User: The target is 50S ribosomal protein L30 from Gemmatimonadota: MPAAGKGKLRIKQVRSGSGHPQRMRRTLEALGLKHHQDEVVHADHPALRGMLQQVRHLVEVTPATGSEGEDKKPRGKKADAKS

The starting nanobody, numbered sequentially along its chain, is: QVQLVESGGGLVQAGGSLRLSCAASGRIDNAKIMGWYRQAPGKQRELVAAIATNGLTLYGDFVKGRFTISRGNAKNTVYLQMNSLSVEDTAVYYCAAVVVVQLRGRGRRRSADLYWGQGTQVTVSS

Structure prediction before any mutation:
């Protein structure tokens, strides 16, 4: 588990929920995960960490990079724009 | 966008009870988790209770069975029943919601965004 911080966590389902107890599948669903290899970027907060503990063997948790949860917005490149 | 409005806070004697309510509005269709956090002056905001749309619940260790989170019939309201209150429970209580959205241009990747209410003060007097 990454240290608590100001960033977000990337959570990837690395094992299928099929064939596992309903409680584990319900926890995956609450995290926003349905299928093997689904990914979700969550804010780091205590409810998240409590749920991750219950499914830790089904998911991989890594720090999200700065732009991972956002679209890259085009910036006007004024220095390049024929000036 | 999600708006959260808390109510039910106030002053109560130690040993007493309060019931907090939180009503959510806006794009709440994908609000997978709702819950309550609290923050006393000079302390970190800490989880009190959370409830998922599928009925999963989670409580902070300090709750020790004194508080119960529940969801209203319309799924856009959550309640926190707080019993056996003590002075250590004095804090601002915040409603929170986790909304899962699909990220634009990212295929299968999703984001679970956290929204906060304005907070309601709970003060427990000895």
């Amino acid at each position: 588990m990454p240290a608590a911080g100001k960033g977000k966590l990337r959570i990837k389902q690395v094992r299928s929920g099929s064939g596992h107890p309903q409680r584990m599948r319900r926890t995956l669903e609450a995290l926003g995960l349905k299928h093997h290899q689904d990914e979700v970027v969550h804010a780091d907060h205590p409810a998240l960490r409590g749920m991750l503990q219950q499914v830790r063997h089904l998911v991989e948790v890594t720090p999200a990079t700065g732009s991972e949860g956002e679209d890259k917005k085009p910036r006007g490149k004024k220095a390049d724009a024929k000036s | 966008q999600v708006q959260l409005v808390e109510s039910g806070g106030g002053l109560v004697q130690a040993g007493g009870s309060l019931r907090l309510s939180c009503a959510a509005s806006g794009r709440i269709d994908n609000a997978k988790i709702m819950g309550w956090y609290r923050q006393a002056p000079g302390k970190q905001r800490e989880l009190v209770a959370a409830i998922a749309t599928n009925g999963l619940t989670l409580y902070g260790d300090f709750v020790k069975g004194r508080f119960t989170i529940s969801r209203g019939n319309a799924k856009n309201t959550v309640y926190l029943q707080m019993n056996s209150l003590s002075v250590e429970d004095t804090a601002v209580y915040y409603c929170a919601a986790v909304v899962v959205v699909q990220l634009r241009g990212r295929g299968r990747r999703r984001s679970a965004d956290l929204y906060w209410g304005q907070g309601t003060q709970v003060t427990v007097s000895s």

All structures and binding effects here are predictions, so experiments might show something different.

In the first round, is R104N expected to increase the binder's affinity for the target?

Advisor: No; no change is expected. Binder R104, in CDR3, forms a salt bridge with target D71, while asparagine finds no lasting partner. The bridge seems dispensable, and the starting design stays.

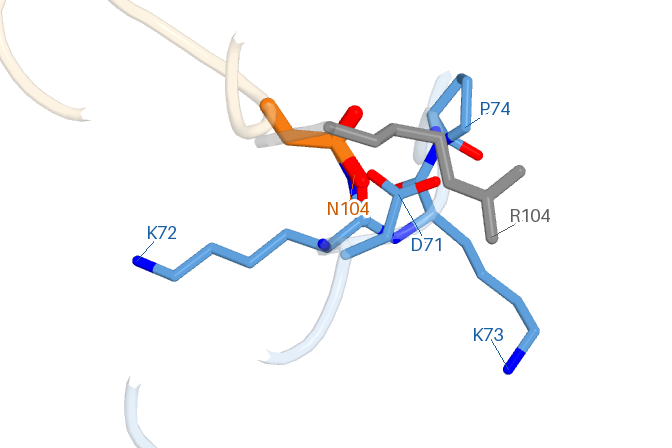
R104N near target D71, K72, K73 and P74, with the old side chain gray, the new one orange and target residues blue. Only one of the repeated predictions is pictured each time, with dashes for its possible hydrogen bonds; only those that persist from model to model count as bonds in the text.

User: Claim: the variant with A52V and R109F is predicted to bind about as well as the starting design. True or false?

Advisor: False; it is predicted to bind worse and is dropped. In CDR2, A52 grazes target A30, while R109 in CDR3 pairs with target E39 and E68, near the like-charged R10. The variant has no reliable pose, so neither replacement can be singled out.

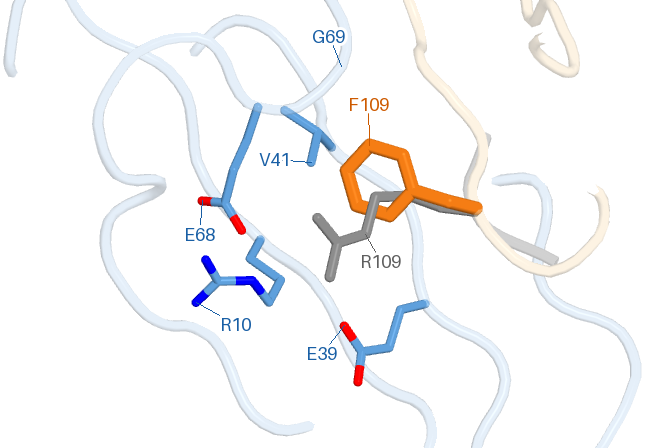
R109F beside target R10, E39, V41 and E68.

User: Quick question: does L103S improve predicted binding?

Advisor: No, predicted binding stays about the same, so L103 remains. This CDR3 leucine only brushes target E68 and G69, and serine holds no stable contact. Binder R109 also loses its bridge to target E68, apparently at little cost.

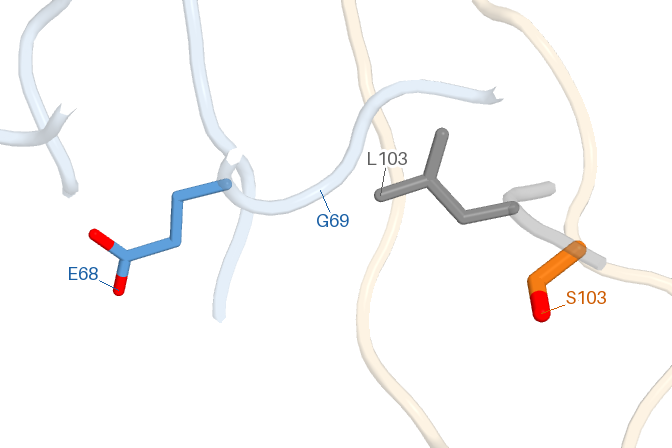
L103S near target E68 and G69.

User: Judge the variant with V98S and Q102N: does modelled binding drop?

Advisor: No, modelled binding climbs sharply, and both CDR3 replacements carry forward. Position 98 skims target H42 and H45 either way, while N102 rests on target V40 where Q102 had no steady partner.

The pose also shifts. Binder A52 and N54 settle against target A30, and binder V100 against target V40. Binder Y37 loses its hydrogen bond to target H45, and binder R109 its salt bridges. Closer packing may outweigh those polar losses, but neither replacement can take sole credit.

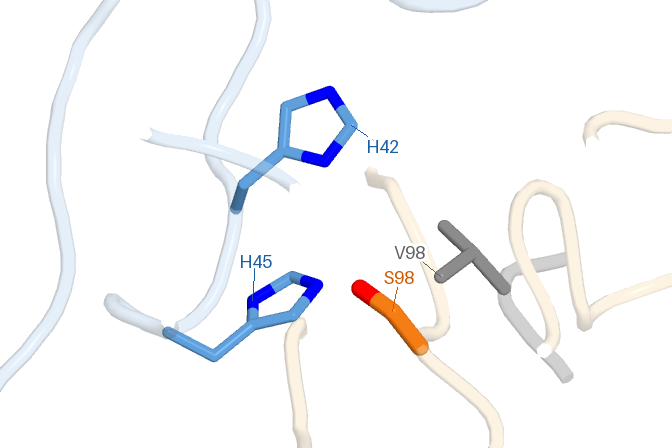
V98S beside target H42 and H45.

User: What's the binding verdict on I28T?

Advisor: Favorable: stronger predicted binding, so T28 joins the best design so far. Neither residue at this CDR1 position steadily touches the target, and binder N102 loses its packing against target V40. The contacts don't explain the gain.

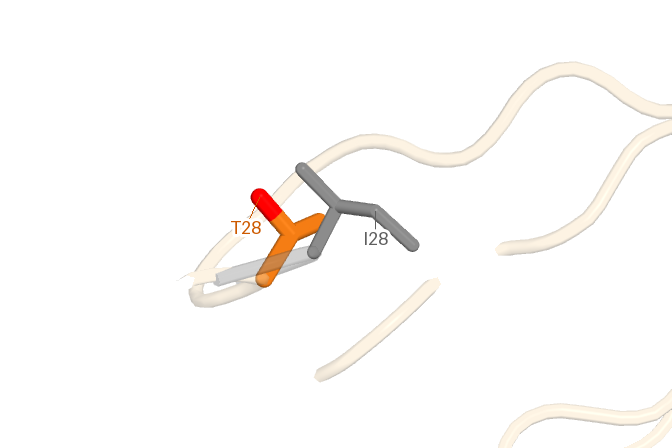
I28T, with no target residue close enough to draw.

User: Is L103R expected to increase affinity?

Advisor: No; a large decrease is expected, so L103 stays. In the current pose it lies against target R10, E39 and V41, with a backbone hydrogen bond to E39. Arginine loses all of this and the pose shifts, perhaps because a positive charge sits poorly beside target R10.

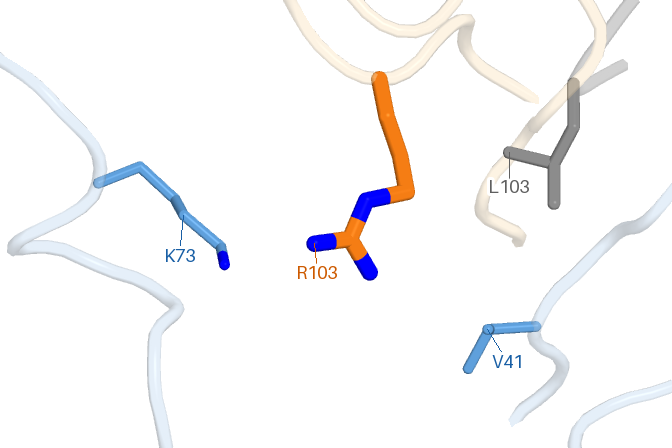
L103R with target V41 and K73, the old binder laid onto the new pose.

User: Claim: I33Y with R108F leaves predicted binding about equal to the best design so far. True or false?

Advisor: False; predicted binding is far worse, and both are discarded. I33 in CDR1 leans on target M51. Tyrosine keeps that contact, reaches target A47 and hydrogen-bonds to target H42 and H45, while binder N54 leaves target A30. Position 108 in CDR3 has no steady partner either way. The ring may crowd the interface, though its effect isn't isolated.

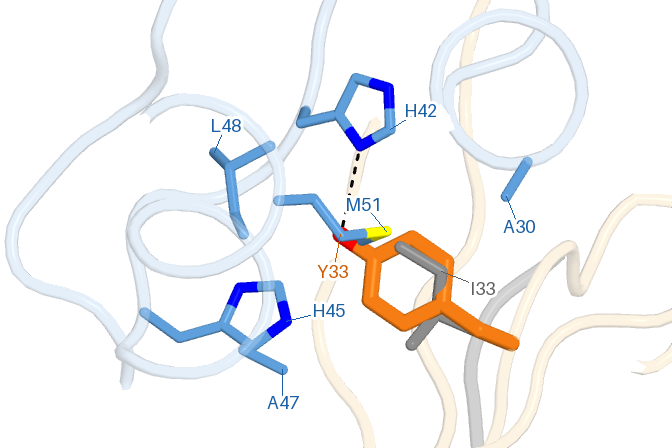
I33Y among target H42, H45, A47 and M51.

User: Quick question: do V100M and N102Q together improve predicted binding?

Advisor: No, predicted binding stays about the same, and neither is kept. Methionine covers target V40 and H42 as valine does. Glutamine adds a hydrogen bond to the backbone of target G32, which asparagine only grazes, without evident net benefit.

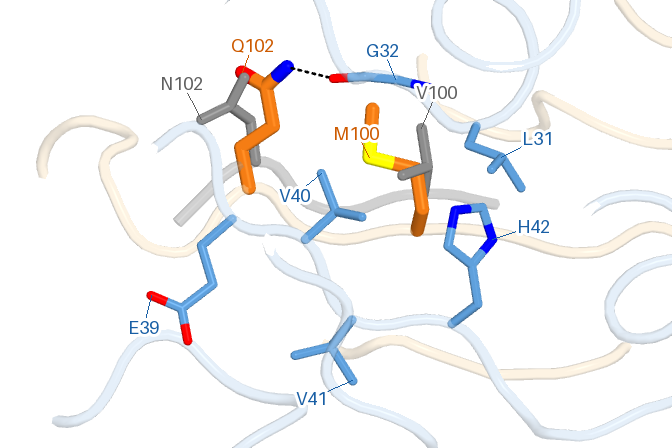
V100M and N102Q near target G32, V40 and H42.

User: Judge K32N: does modelled binding drop?

Advisor: No, it holds steady in the model, and K32 stays. At this CDR1 position both residues only skim target E29, A30 and G32, so there seems little to lose.

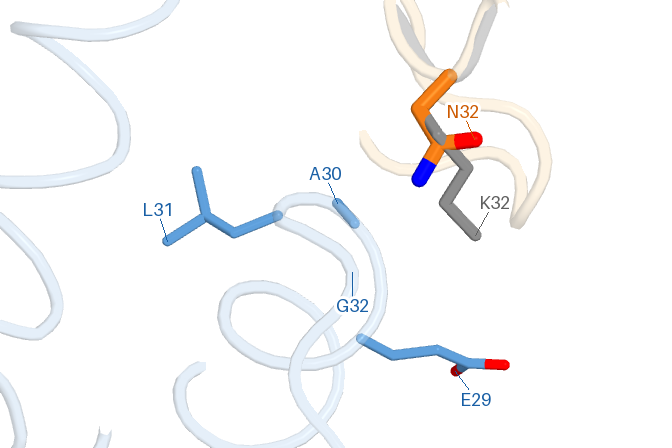
K32N beside target E29, A30, L31 and G32.

User: What's the binding verdict on N102K?

Advisor: Indifferent: no real change is predicted, so N102 remains. Lysine packs against target V40, which asparagine only brushes. Position 102 appears tolerant of different polar side chains.

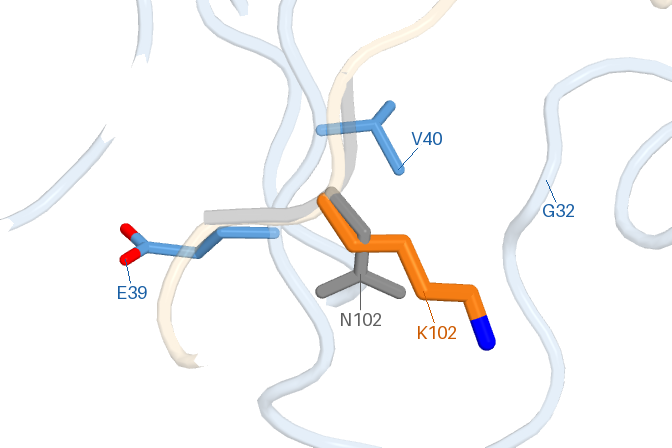
N102K near target G32, E39 and V40.

User: Are A50F and V101F together expected to increase affinity?

Advisor: No; a large decrease is expected, and neither carries forward. A50 in CDR2 scarcely reaches target A47, whereas phenylalanine presses on target H45 and A47. In CDR3, F101 keeps valine's backbone hydrogen bond to target V41 and adds packing on target V41 and G69. Either ring may be too bulky despite the added contacts.

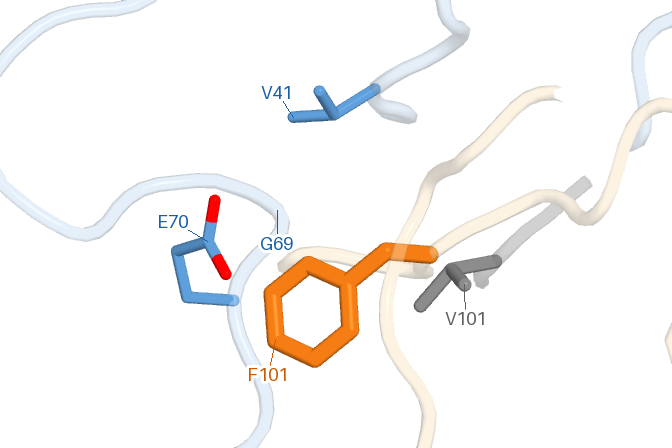
V101F beside target V41, G69 and E70.

User: Claim: the L56D variant and the best design so far are predicted to bind about equally. True or false?

Advisor: False; the variant is predicted to bind far worse, so L56 stays. This CDR2 leucine nestles against target T27, A30 and M51. Aspartate instead bridges to target R23 and hydrogen-bonds to target T27, while binder N54 loses hydrogen bonds to target R26 and E29. Polar bonds seem a poor substitute for covering this largely nonpolar patch.

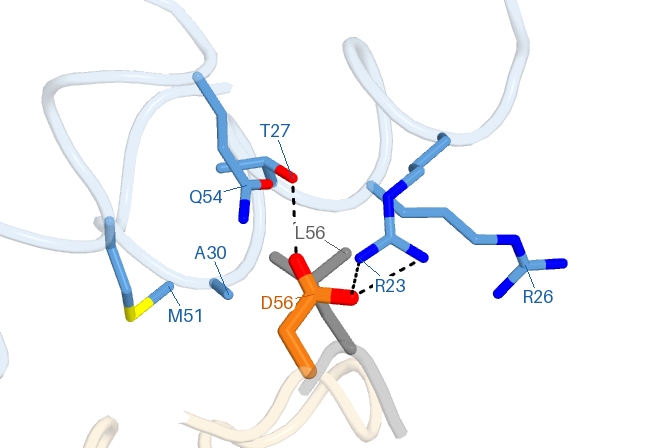
L56D among target R23, T27, A30 and M51.

User: Quick question: does N54F improve predicted binding?

Advisor: No, it is predicted to bind worse and is set aside. N54 in CDR2 hydrogen-bonds to target R26 and E29. Phenylalanine lies against both but makes none of those bonds, which likely explains the loss.

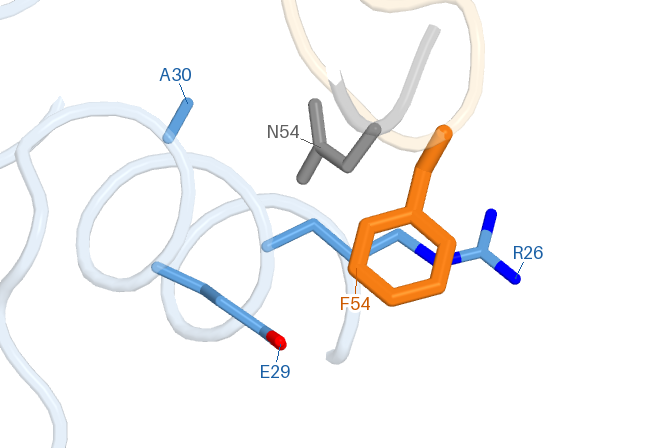
N54F beside target R26, E29 and A30.

User: Judge G55D with L56F: does modelled binding drop?

Advisor: Yes, modelled binding drops, and neither is kept. In CDR2, D55 forms a salt bridge with target R26, which glycine hardly touches. F56 keeps target M51 but moves from T27 and A30 to A47, G50 and Q54. Binder framework residues Y37 and L47 lose their contacts with target A47, suggesting a disturbed fit.

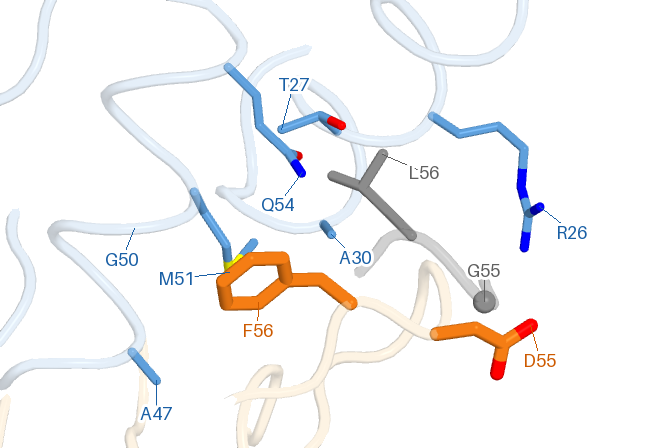
G55D and L56F with target R26, A47, G50, M51 and Q54.

User: What's the binding verdict on R108S?

Advisor: Indifferent: no real change is computed, and R108 stays. Neither side chain holds on to the target, which fits that result.

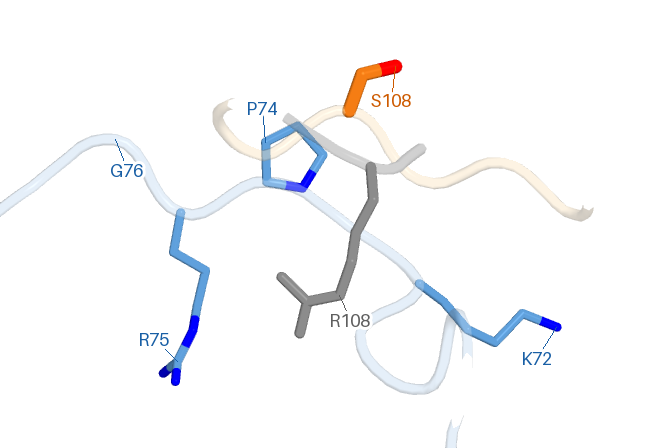
R108S near target K72, P74, R75 and G76.

User: Is L103F expected to increase affinity?

Advisor: No; no change is expected, so leucine remains. Phenylalanine loses target V41 but preserves the packing on target R10 and E39 and the backbone hydrogen bond. Given the arginine result, this pose seems to favor a hydrophobic residue here.

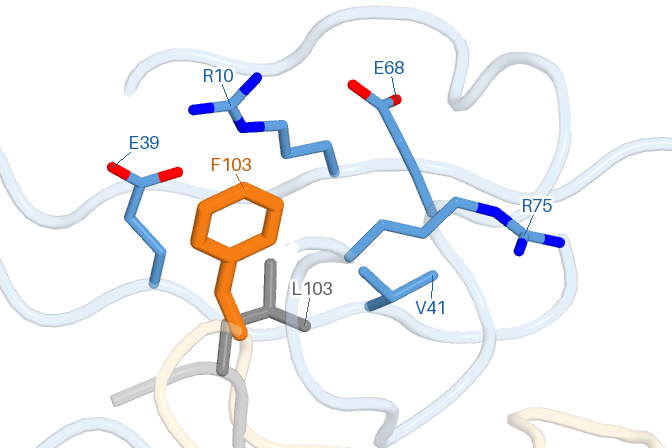
L103F beside target R10, E39 and V41.

User: Claim: S111W with D113Y leaves predicted binding about equal. True or false?

Advisor: False; predicted binding is far worse, and both CDR3 replacements are dropped. S111 grazes target K8, G69 and E70, while tryptophan lies on target V41 and K72. Position 113 trades a glancing touch of target A43 for one of K73. Added bulk or lost charge could be responsible; the contacts don't settle it.

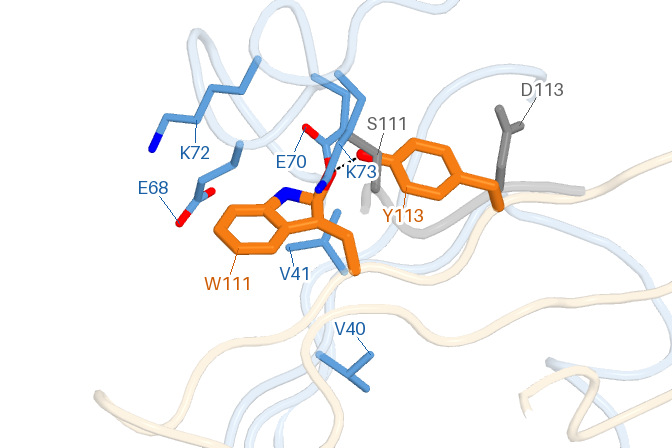
S111W and D113Y near target V41, K72 and K73, the old binder laid onto the new pose.

User: Quick question: does L56F alone improve predicted binding?

Advisor: No, it is predicted to bind far worse, so L56 stays. Both side chains meet target T27, A30 and M51, so the contacts offer no explanation, though leucine's shape may fit better. The milder loss with G55D present suggests that aspartate partly compensates.

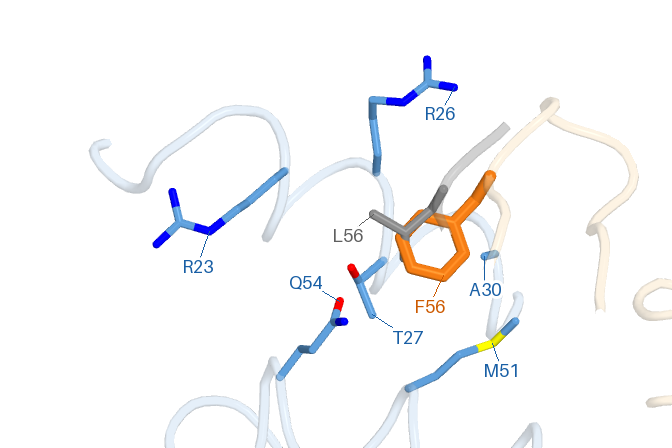
L56F among target T27, A30 and M51.

User: Judge V99T: does modelled binding drop?

Advisor: No, modelled binding climbs, and T99 is kept. Valine at this CDR3 position brushes target V41, and threonine brushes H42 too. Elsewhere, binder K32 and A112 gain hydrogen bonds to the backbones of target E29 and G69 respectively, and binder L103 reaches target E68. The benefit may therefore be indirect.

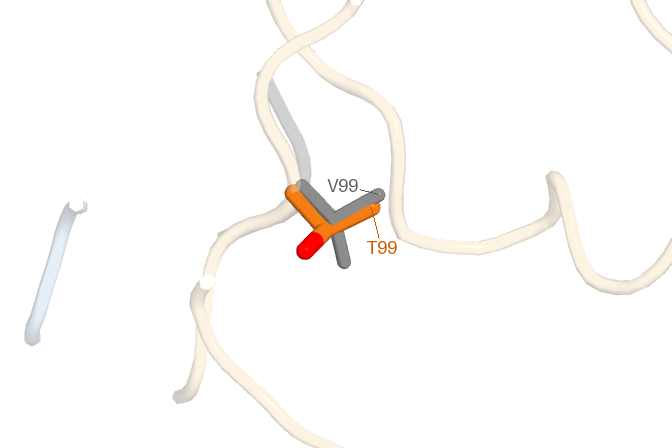
V99T, with no target residue close enough to draw.

User: Which design is best overall?

Advisor: The one carrying I28T, V98S, V99T and Q102N, which is predicted to bind far better than the start, with a confidently modelled interface.

Its sequence is: QVQLVESGGGLVQAGGSLRLSCAASGRTDNAKIMGWYRQAPGKQRELVAAIATNGLTLYGDFVKGRFTISRGNAKNTVYLQMNSLSVEDTAVYYCAASTVVNLRGRGRRRSADLYWGQGTQVTVSS

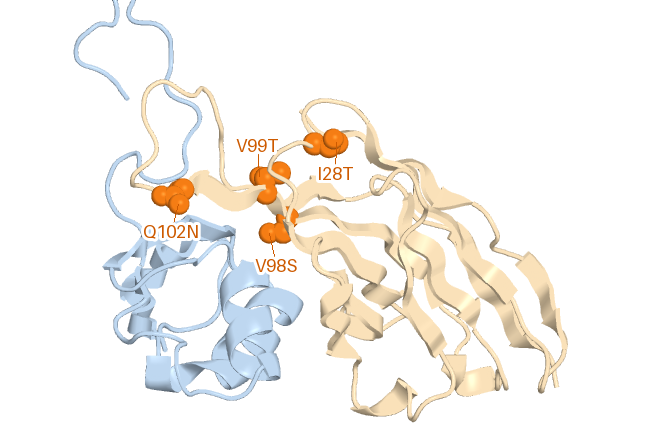
The whole final complex, target pale blue and binder pale orange, with side chains that differ from the start as orange spheres.

User: What does this target want from a binder?

Advisor: On the target's helices, the predictions favor aliphatic side chains: binder I33 and L56 against target M51, and binder L58 against target A47 and G50. Framework Y37 and L47 cover target P46 and A47. Binder position 54 appears to need hydrogen bonding to target R26 and E29, which asparagine supplies.

Along the target's strand, they favor CDR3 backbone pairing, from binder V101 to target V41 and binder L103 to target E39. Hydrophobic residues suit binder 100 and 103, while 102 and 108 tolerate change. Small polar residues at binder 28, 98 and 99 accompany the predicted gains despite little direct contact, although S98 is never tested alone.

The predictions argue against aspartate or phenylalanine at binder 56, phenylalanine at 54 and arginine at 103. Pairs of replacements that add bulk at binder 33, 50, 52, 101, 111 or 113 also fare poorly, though individual blame is uncertain. Extra contacts or a new salt bridge do not by themselves mean stronger predicted binding.